Q: What is the target?

A: An excisionase, or possibly one domain of it. The binder is a nanobody, numbered sequentially along its chain. Structures and binding effects alike are computed, so however plausible, they remain unmeasured.

Q: These are the starting sequences.

Target: MKVTNDQLEKIARLIVGIAAVPEFSNKKIPTSLVAKIYGKSESWVRNGIIEGWLPIGHGTCSENRRNVYVSPKKLWEDTGYVWQGVVDM

Nanobody: QVQLVESGGGLVRPGGSLRLSCAASGSTSGIFLMGWYRQAPGKQRELVARIFSLDETDYADSVKGRFTISRDNAKNAVYLQMNSLKPEDTAVYYCNARDSDGGLRDYWGQGTQVTVSS

The two are predicted to dock like this:
Amino acid sequence: MKVTNDQLEKIARLIVGIAAVPEFSNKKIPTSLVAKIYGKSESWVRNGIIEGWLPIGHGTCSENRRNVYVSPKKLWEDTGYVWQGVVDM
Amino acid sequence: QVQLVESGGGLVRPGGSLRLSCAASGSTSGIFLMGWYRQAPGKQRELVARIFSLDETDYADSVKGRFTISRDNAKNAVYLQMNSLKPEDTAVYYCNARDSDGGLRDYWGQGTQVTVSS
Repeated sequence: MKVTNDQLEKIARLIVGIAAVPEFSNKKIPTSLVAKIYGKSESWVRNGIIEGWLPIGHGTCSENRRNVYVSPKKLWEDTGYVWQGVVDM
Repeated sequence: QVQLVESGGGLVRPGGSLRLSCAASGSTSGIFLMGWYRQAPGKQRELVARIFSLDETDYADSVKGRFTISRDNAKNAVYLQMNSLKPEDTAVYYCNARDSDGGLRDYWGQGTQVTVSS
């Protein structure tokens, strides 16, 4: 069987949740970036995470605010996006 | 850098079909999302269809059931099969690729004209 380097890379991406997970930055993922990735509002992101229909994170304890934590691994599992700690334009 | 080359646009009668192609070249390993947007004269650019690297797809409501996005991973290419075309589908169609390398980068093709007219 002849498999190109491109095919090997794509096969690895398809099984990445089982075999290999990319290295992610320890920096906090901003909800504004997540919103851009999905093409939605930040409110959509926060509501989805807190209400459970967007399973990429969880709500955090905050006074009257709907704050969220976004898991780099779960975001990547859902979208393929690899968080490298850069929000850049 | 990523370069996107679109093809397959043209003039077609209502009810007809077209297949758009977009090939990505260059540093493509970070691309996680490819899709098609369109812009009609005097209107804002709007999403038509997109496909994530794990094959999840998303369609505008106006094209559901008529358009199908697909991908050939070996060629780094995405295709838009457009069936049952209507005059309101007339627009310039742009290929978009989104790359996680360097944060979040968008790459755009030059656009291909689709005209649906009797």

Where do they meet?

A: At the target's helical residues Leu33, Lys36, Ile37, Tyr38, Glu77 and Thr79, and a loop including Gly80 and Tyr81. Each variant builds on the parent, the best design so far. Substituted residues are always the binder's, and their contacts the target's.

Q: How does Ser29Arg/Gly103Ala look for binding? Ser29 has no steady partner; Gly103's backbone hydrogen-bonds to target Tyr81.

A: Poor; predicted binding deteriorates, and no reliable pose emerges. Even a methyl group may crowd position 103, though Arg29 could contribute.

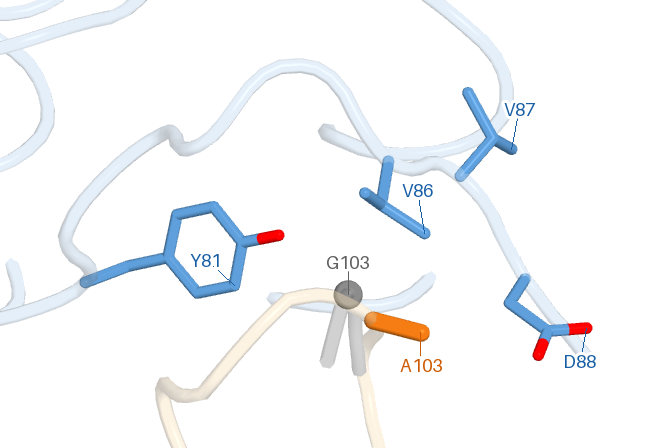
Gly103Ala overlaid on the parent's pose near target Tyr81 and Asp88, with the old side chain gray, the new orange and target residues blue. Only one of the repeated predictions is pictured each time, with dashes for its possible hydrogen bonds; the description keeps to bonds found in a majority of the models.

Q: Does Ser29Glu/Phe52Ala/Asp101Phe still hold onto the target as well? Ser29 is free, Phe52 rests on target Thr79, and Asp101 grazes Gln84.

A: No, it is predicted to hold on less well. Its placement is uncertain, leaving the cause unclear.

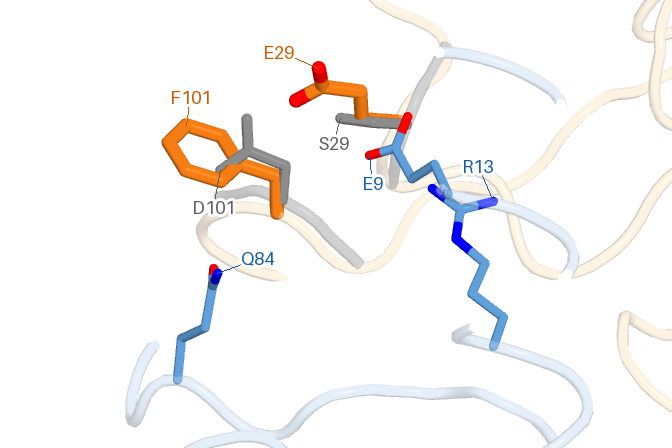
Asp101Phe and Ser29Glu on the parent's pose, with target Glu9, Arg13 and Gln84.

Q: Tell me whether Ser29Arg/Phe32Leu/Phe52Gln gains or loses affinity. Besides unengaged Ser29 and Phe52 on target Thr79, it alters Phe32, which lies against Ile37, Gly80 and Tyr81.

A: It loses predicted affinity and has no dependable pose. Leucine may cover that patch less fully than a flat ring.

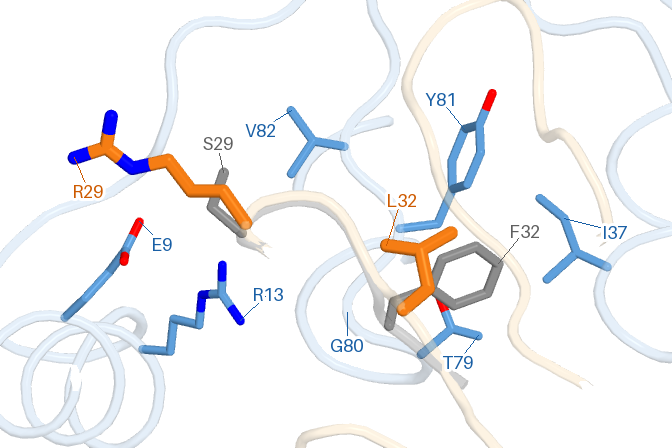
Phe32Leu and Ser29Arg on the parent's pose, with target Arg13, Ile37 and Tyr81.

Q: If the binder carried Thr28Ile/Arg50Lys/Leu104Ile, would binding get stronger? Thr28 lacks a partner, Arg50 hydrogen-bonds to target Tyr38's backbone, and Leu104 nestles among target Leu33, Lys36, Ile37 and Tyr81.

A: No, it would be expected to weaken, with the pose unresolved. Lysine's shorter reach or isoleucine's earlier branching might spoil the fit.

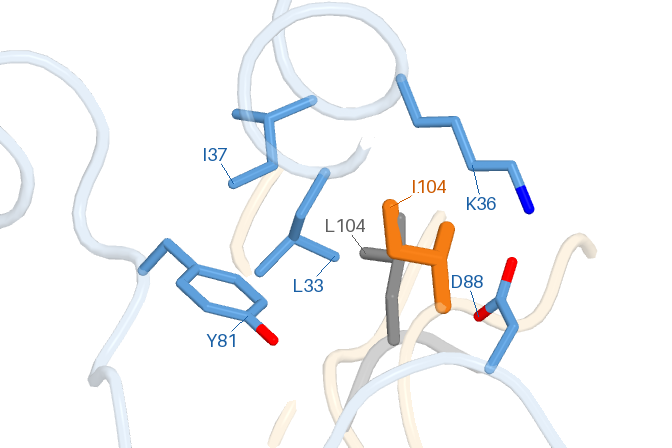
Leu104Ile among target Leu33, Lys36, Ile37 and Tyr81.

Q: How would binding shift with Phe32Gly/Leu104Phe? Both original side chains touch target Ile37 and Tyr81.

A: It would likely weaken, and the modelled placement is unreliable. Glycine removes a hydrophobic ring, while phenylalanine may overfill leucine's niche.

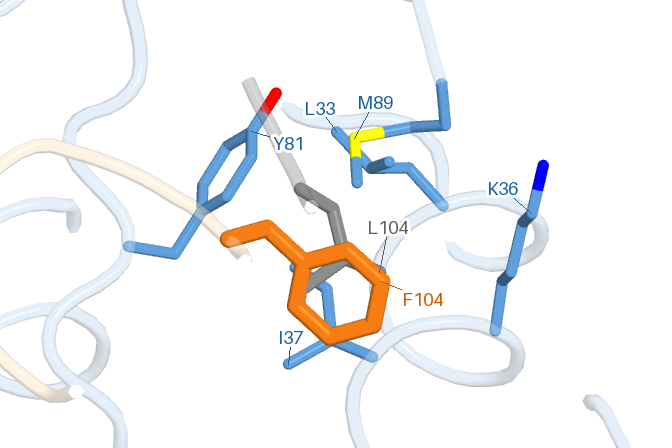
Leu104Phe near target Leu33, Ile37 and Tyr81.

Q: How does Arg98Lys/Gly103Lys/Leu104Pro look? Arg98 hydrogen-bonds to target Lys36's backbone, Gly103 bonds to Tyr81, and Leu104 fills its niche.

A: Unfavorable; computed binding declines, without a clear pose. Replacing flexible glycine and adding rigid proline could distort CDR3, the binder's third binding loop.

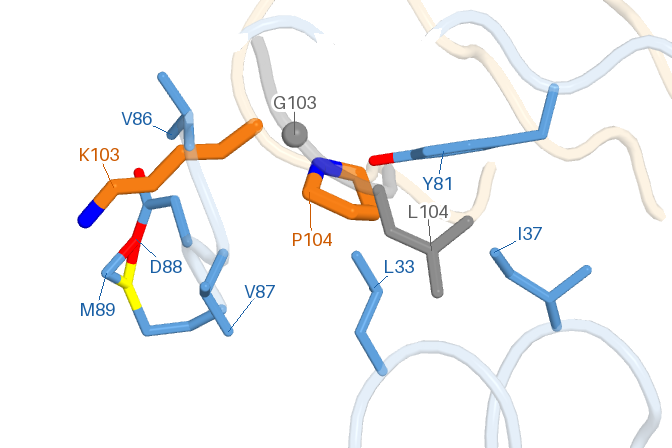
Leu104Pro and Gly103Lys on the parent's pose, with target Ile37, Tyr81 and Asp88.

Q: Does Ser53Gly/Leu104Val hold on as well? Ser53 brushes target Thr79 and Gly80; Leu104 sits between Ile37, Tyr81 and their neighbors.

A: No, its predicted hold is weaker and its position doubtful. Valine may be too short, though glycine could also loosen CDR2.

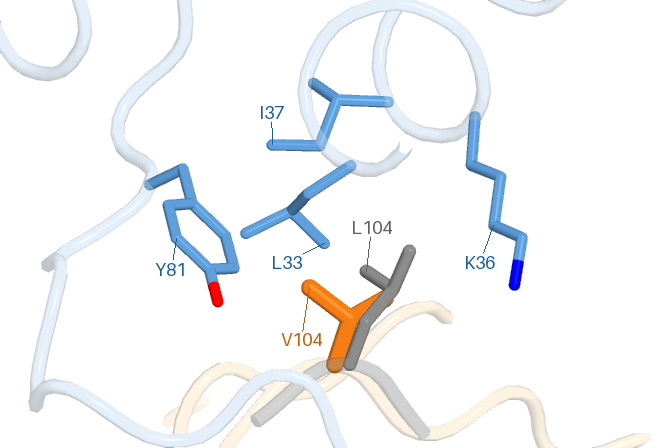
Leu104Val on the parent's pose, with target Leu33, Ile37 and Tyr81.

Q: Tell me whether Leu33Ile/Arg50Val gains or loses affinity. The binder's Leu33 skims target Ile37, and Arg50 bonds to Tyr38's backbone.

A: It loses affinity in the prediction, with no settled pose. Valine's side chain cannot supply that hydrogen bond, which may matter.

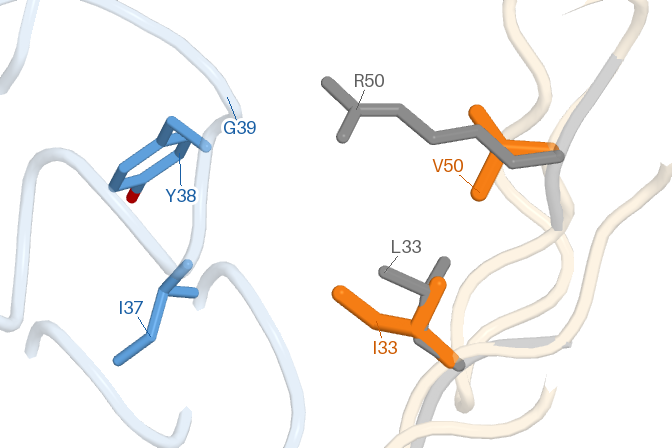
Arg50Val and Leu33Ile on the parent's pose, with target Ile37 and Tyr38.

Q: Would Phe52Ser/Glu56Arg/Ser100Thr strengthen binding? Phe52 leans on target Thr79, Glu56 grazes Asp78, and Ser100 meets Tyr81 and Val82.

A: Yes, it is predicted to get stronger, and this becomes the parent. The pose shifts: Ser52 skims target Thr79, Arg56 brushes Glu77 and Asp78, and Thr100 rests on Tyr81. Binder Leu54 gains Trp76, and Arg98 bonds to Ile37's backbone. Binder Phe32 leaves Ile37, while Arg50 and Gly102 lose hydrogen bonds to Tyr38 and Gln84. A positive charge plausibly suits the acidic patch, but no substitution can be credited alone.

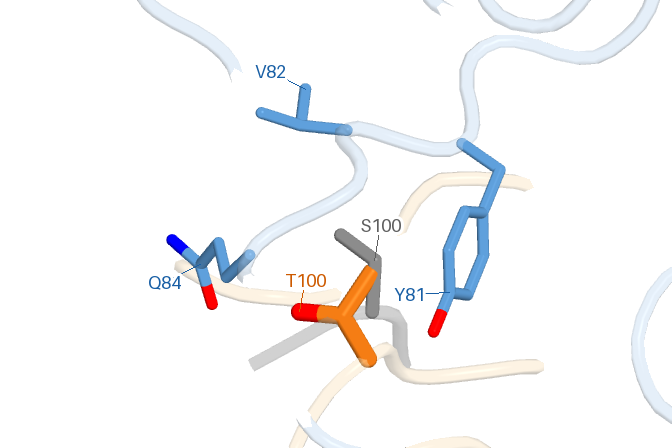
Ser100Thr near target Tyr81, Val82 and Gln84.

Q: How would binding shift with Ser52Asp/Gly102Ile? Ser52 lightly touches target Thr79, and Gly102 grazes Val86 and Asp88.

A: It would likely weaken sharply, and no credible pose appears. Aspartate may be repelled by the acidic patch, or isoleucine may strain CDR3.

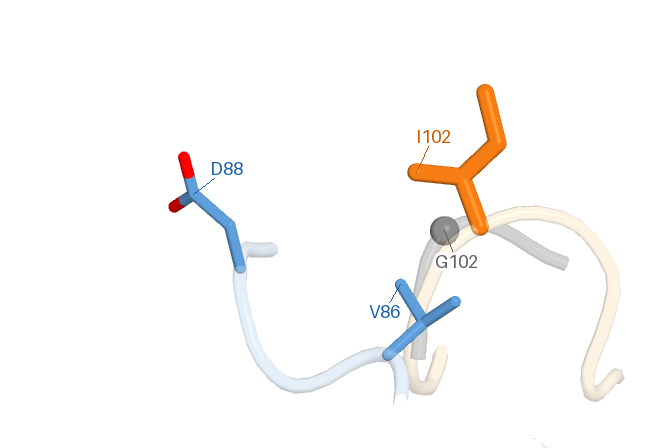
Gly102Ile on the parent's pose, with target Val86 and Asp88.

Q: How does Phe32Tyr/Gly102Asn look? Phe32 now lies on target Gly80 and Tyr81, with Gly102 skimming Val86 and Asp88.

A: Very poor; predicted binding deteriorates greatly and placement is uncertain. Burying tyrosine's hydroxyl could be costly, as could losing glycine's flexibility.

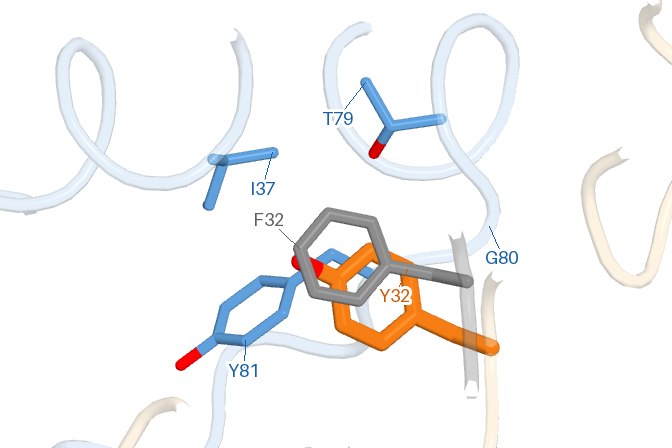
Phe32Tyr near target Ile37, Gly80 and Tyr81.

Q: Does Arg50Val/Leu54Met hold on as well? Arg50 currently has no steady partner; Leu54 presses against target Trp76 and Glu77.

A: No, it is expected to hold on less well. Val50 is also unengaged, while Met54 touches Glu77, Asp78 and Gly80 but leaves Trp76. Trading an aromatic partner for more polar ones may be unfavorable.

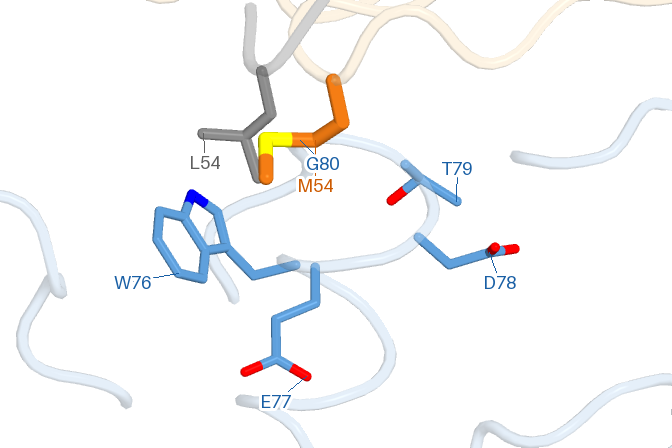
Leu54Met near target Trp76, Glu77, Asp78 and Gly80.

Q: Tell me whether Gly30Ser/Arg98Lys gains or loses affinity. Gly30 makes no lasting contact; Arg98 lies on target Ile37 and bonds to the backbones of Lys36 and Ile37.

A: It gains predicted affinity and becomes the parent. Ser30 stays unengaged, and Lys98 keeps the Lys36 bond and Ile37 packing, losing the other bond. Binder Arg50 and Ser52 settle against target Tyr38 and Thr79, so a closer overall fit may explain the gain.

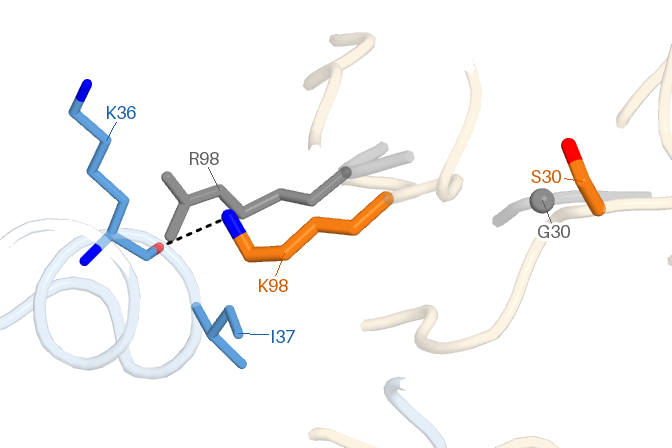
Arg98Lys and Gly30Ser, with target Lys36 and Ile37.

Q: Would Ser53Asn/Arg56Glu strengthen binding? Ser53 grazes target Gly80; Arg56 now rests on Glu77 and forms a salt bridge with Asp78.

A: No, it is predicted to weaken greatly, with no trustworthy pose. Reversing the charge probably turns attraction into repulsion.

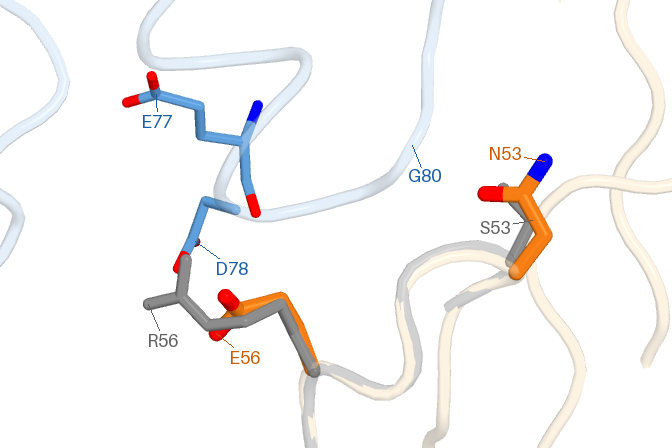
Arg56Glu and Ser53Asn on the parent's pose, with target Glu77, Asp78 and Gly80.

Q: How would binding shift with Arg50Val/Lys98Val? Arg50 leans on target Tyr38, and Lys98 engages Lys36 and Ile37.

A: It would likely fall steeply, and the modelled pose is doubtful. Short valines may fail to reach that helix.

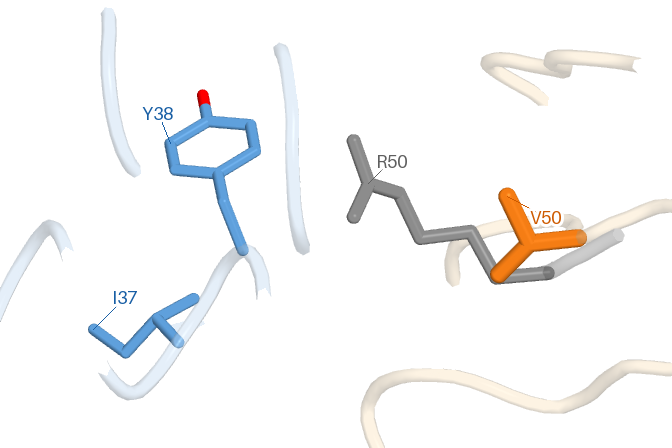
Arg50Val near target Ile37 and Tyr38.

Q: How does Arg50Leu/Gly103Tyr look? These replace the residues lying on target Tyr38 and hydrogen-bonding to Tyr81.

A: Very poor; computed binding drops heavily, without a dependable placement. Tyrosine may not fit where glycine approaches so closely, and leucine lacks arginine's reach.

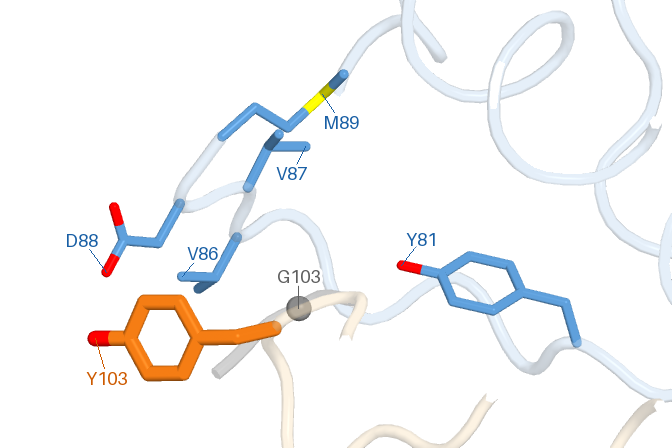
Gly103Tyr near target Tyr81, Val86, Asp88 and Met89.

Q: Does Phe32Ser/Arg50Leu/Arg56His hold on as well? Phe32 again covers target Ile37, Gly80 and Tyr81, Arg50 meets Tyr38, and Arg56 engages Glu77 and Asp78.

A: No, its predicted hold is far weaker and its pose unresolved. Serine offers little hydrophobic surface and histidine is mostly uncharged, so several contacts probably suffer together.

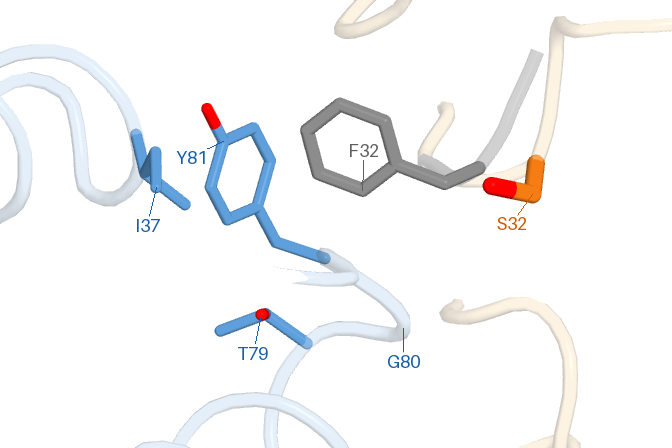
Phe32Ser on the parent's pose, with target Ile37, Gly80 and Tyr81.

Q: Tell me whether Leu33Met/Arg50Thr/Gly103Thr gains or loses affinity. Binder Leu33 brushes target Ile37 and Thr79, Arg50 rests on Tyr38, and Gly103 bonds to Tyr81.

A: It loses a great deal of predicted affinity. Met33 settles on Thr79 and Thr103 on Asp88, but Thr50 has no steady partner and the Tyr81 bond disappears. The new contacts apparently cannot repay those losses.

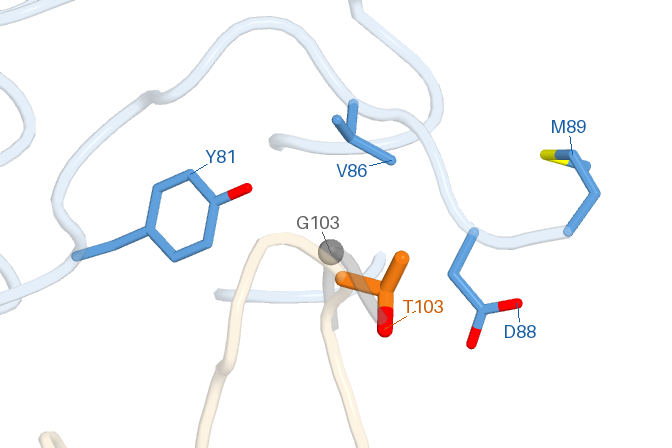
Gly103Thr near target Tyr81, Val86 and Asp88.

Q: Would Ser53Asn/Asp106Glu strengthen binding? Ser53 skims target Gly80, and Asp106 has no steady partner.

A: Yes, it is predicted to get stronger, and both substitutions are kept. Asn53 still only grazes Gly80, Glu106 stays unengaged, and binder Lys98 loses its bond to target Lys36, so the contacts do not explain the gain. Asn53's acceptance here suggests that Glu56 drove the earlier loss with Ser53Asn/Arg56Glu.

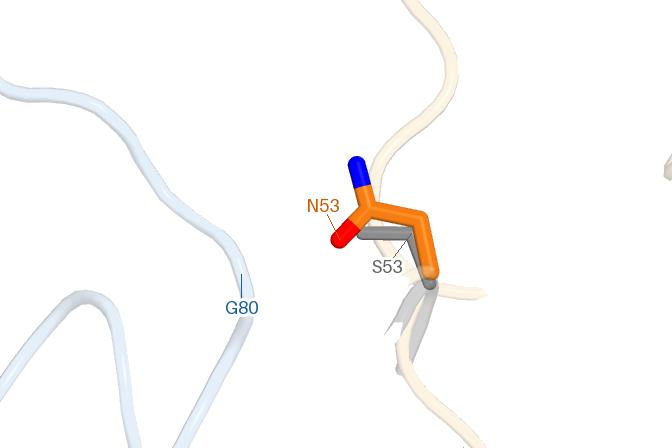
Ser53Asn beside target Gly80.

Q: Which design is best overall?

A: That last one, carrying Gly30Ser/Phe52Ser/Ser53Asn/Glu56Arg/Arg98Lys/Ser100Thr/Asp106Glu. Its predicted binding is far better than the starting design's, though its modelled interface is only moderately certain.

Final sequence: QVQLVESGGGLVRPGGSLRLSCAASGSTSSIFLMGWYRQAPGKQRELVARISNLDRTDYADSVKGRFTISRDNAKNAVYLQMNSLKPEDTAVYYCNAKDTDGGLREYWGQGTQVTVSS

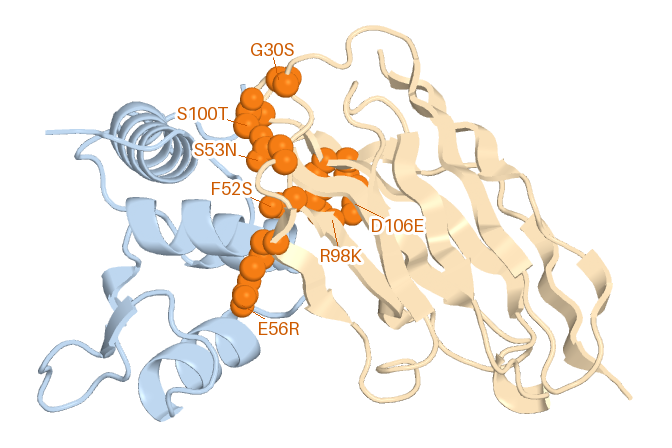
The final complex, with the target pale blue, the binder pale orange and side chains that differ from the start as orange spheres.

Q: What does this target want from a binder?

A: The predictions favor hydrophobic cover for target Ile37 and Tyr81, supplied by binder Phe32 and Leu104, with Gly103 allowing a backbone hydrogen bond to Tyr81 and Thr100 alongside. They favor long, basic side chains against the neighboring helix: Arg50 on target Tyr38 and Lys98 on Ile37. In CDR2, they favor small Ser52 on target Thr79, hydrophobic Leu54 on Trp76, and positive Arg56 paired with Asp78.

They disfavor acidic residues at binder positions 52 and 56, side chains on glycines 102 and 103, shortening Arg50, and reshaping Phe32 or Leu104. Every variant combines substitutions, so each single-position preference remains an inference.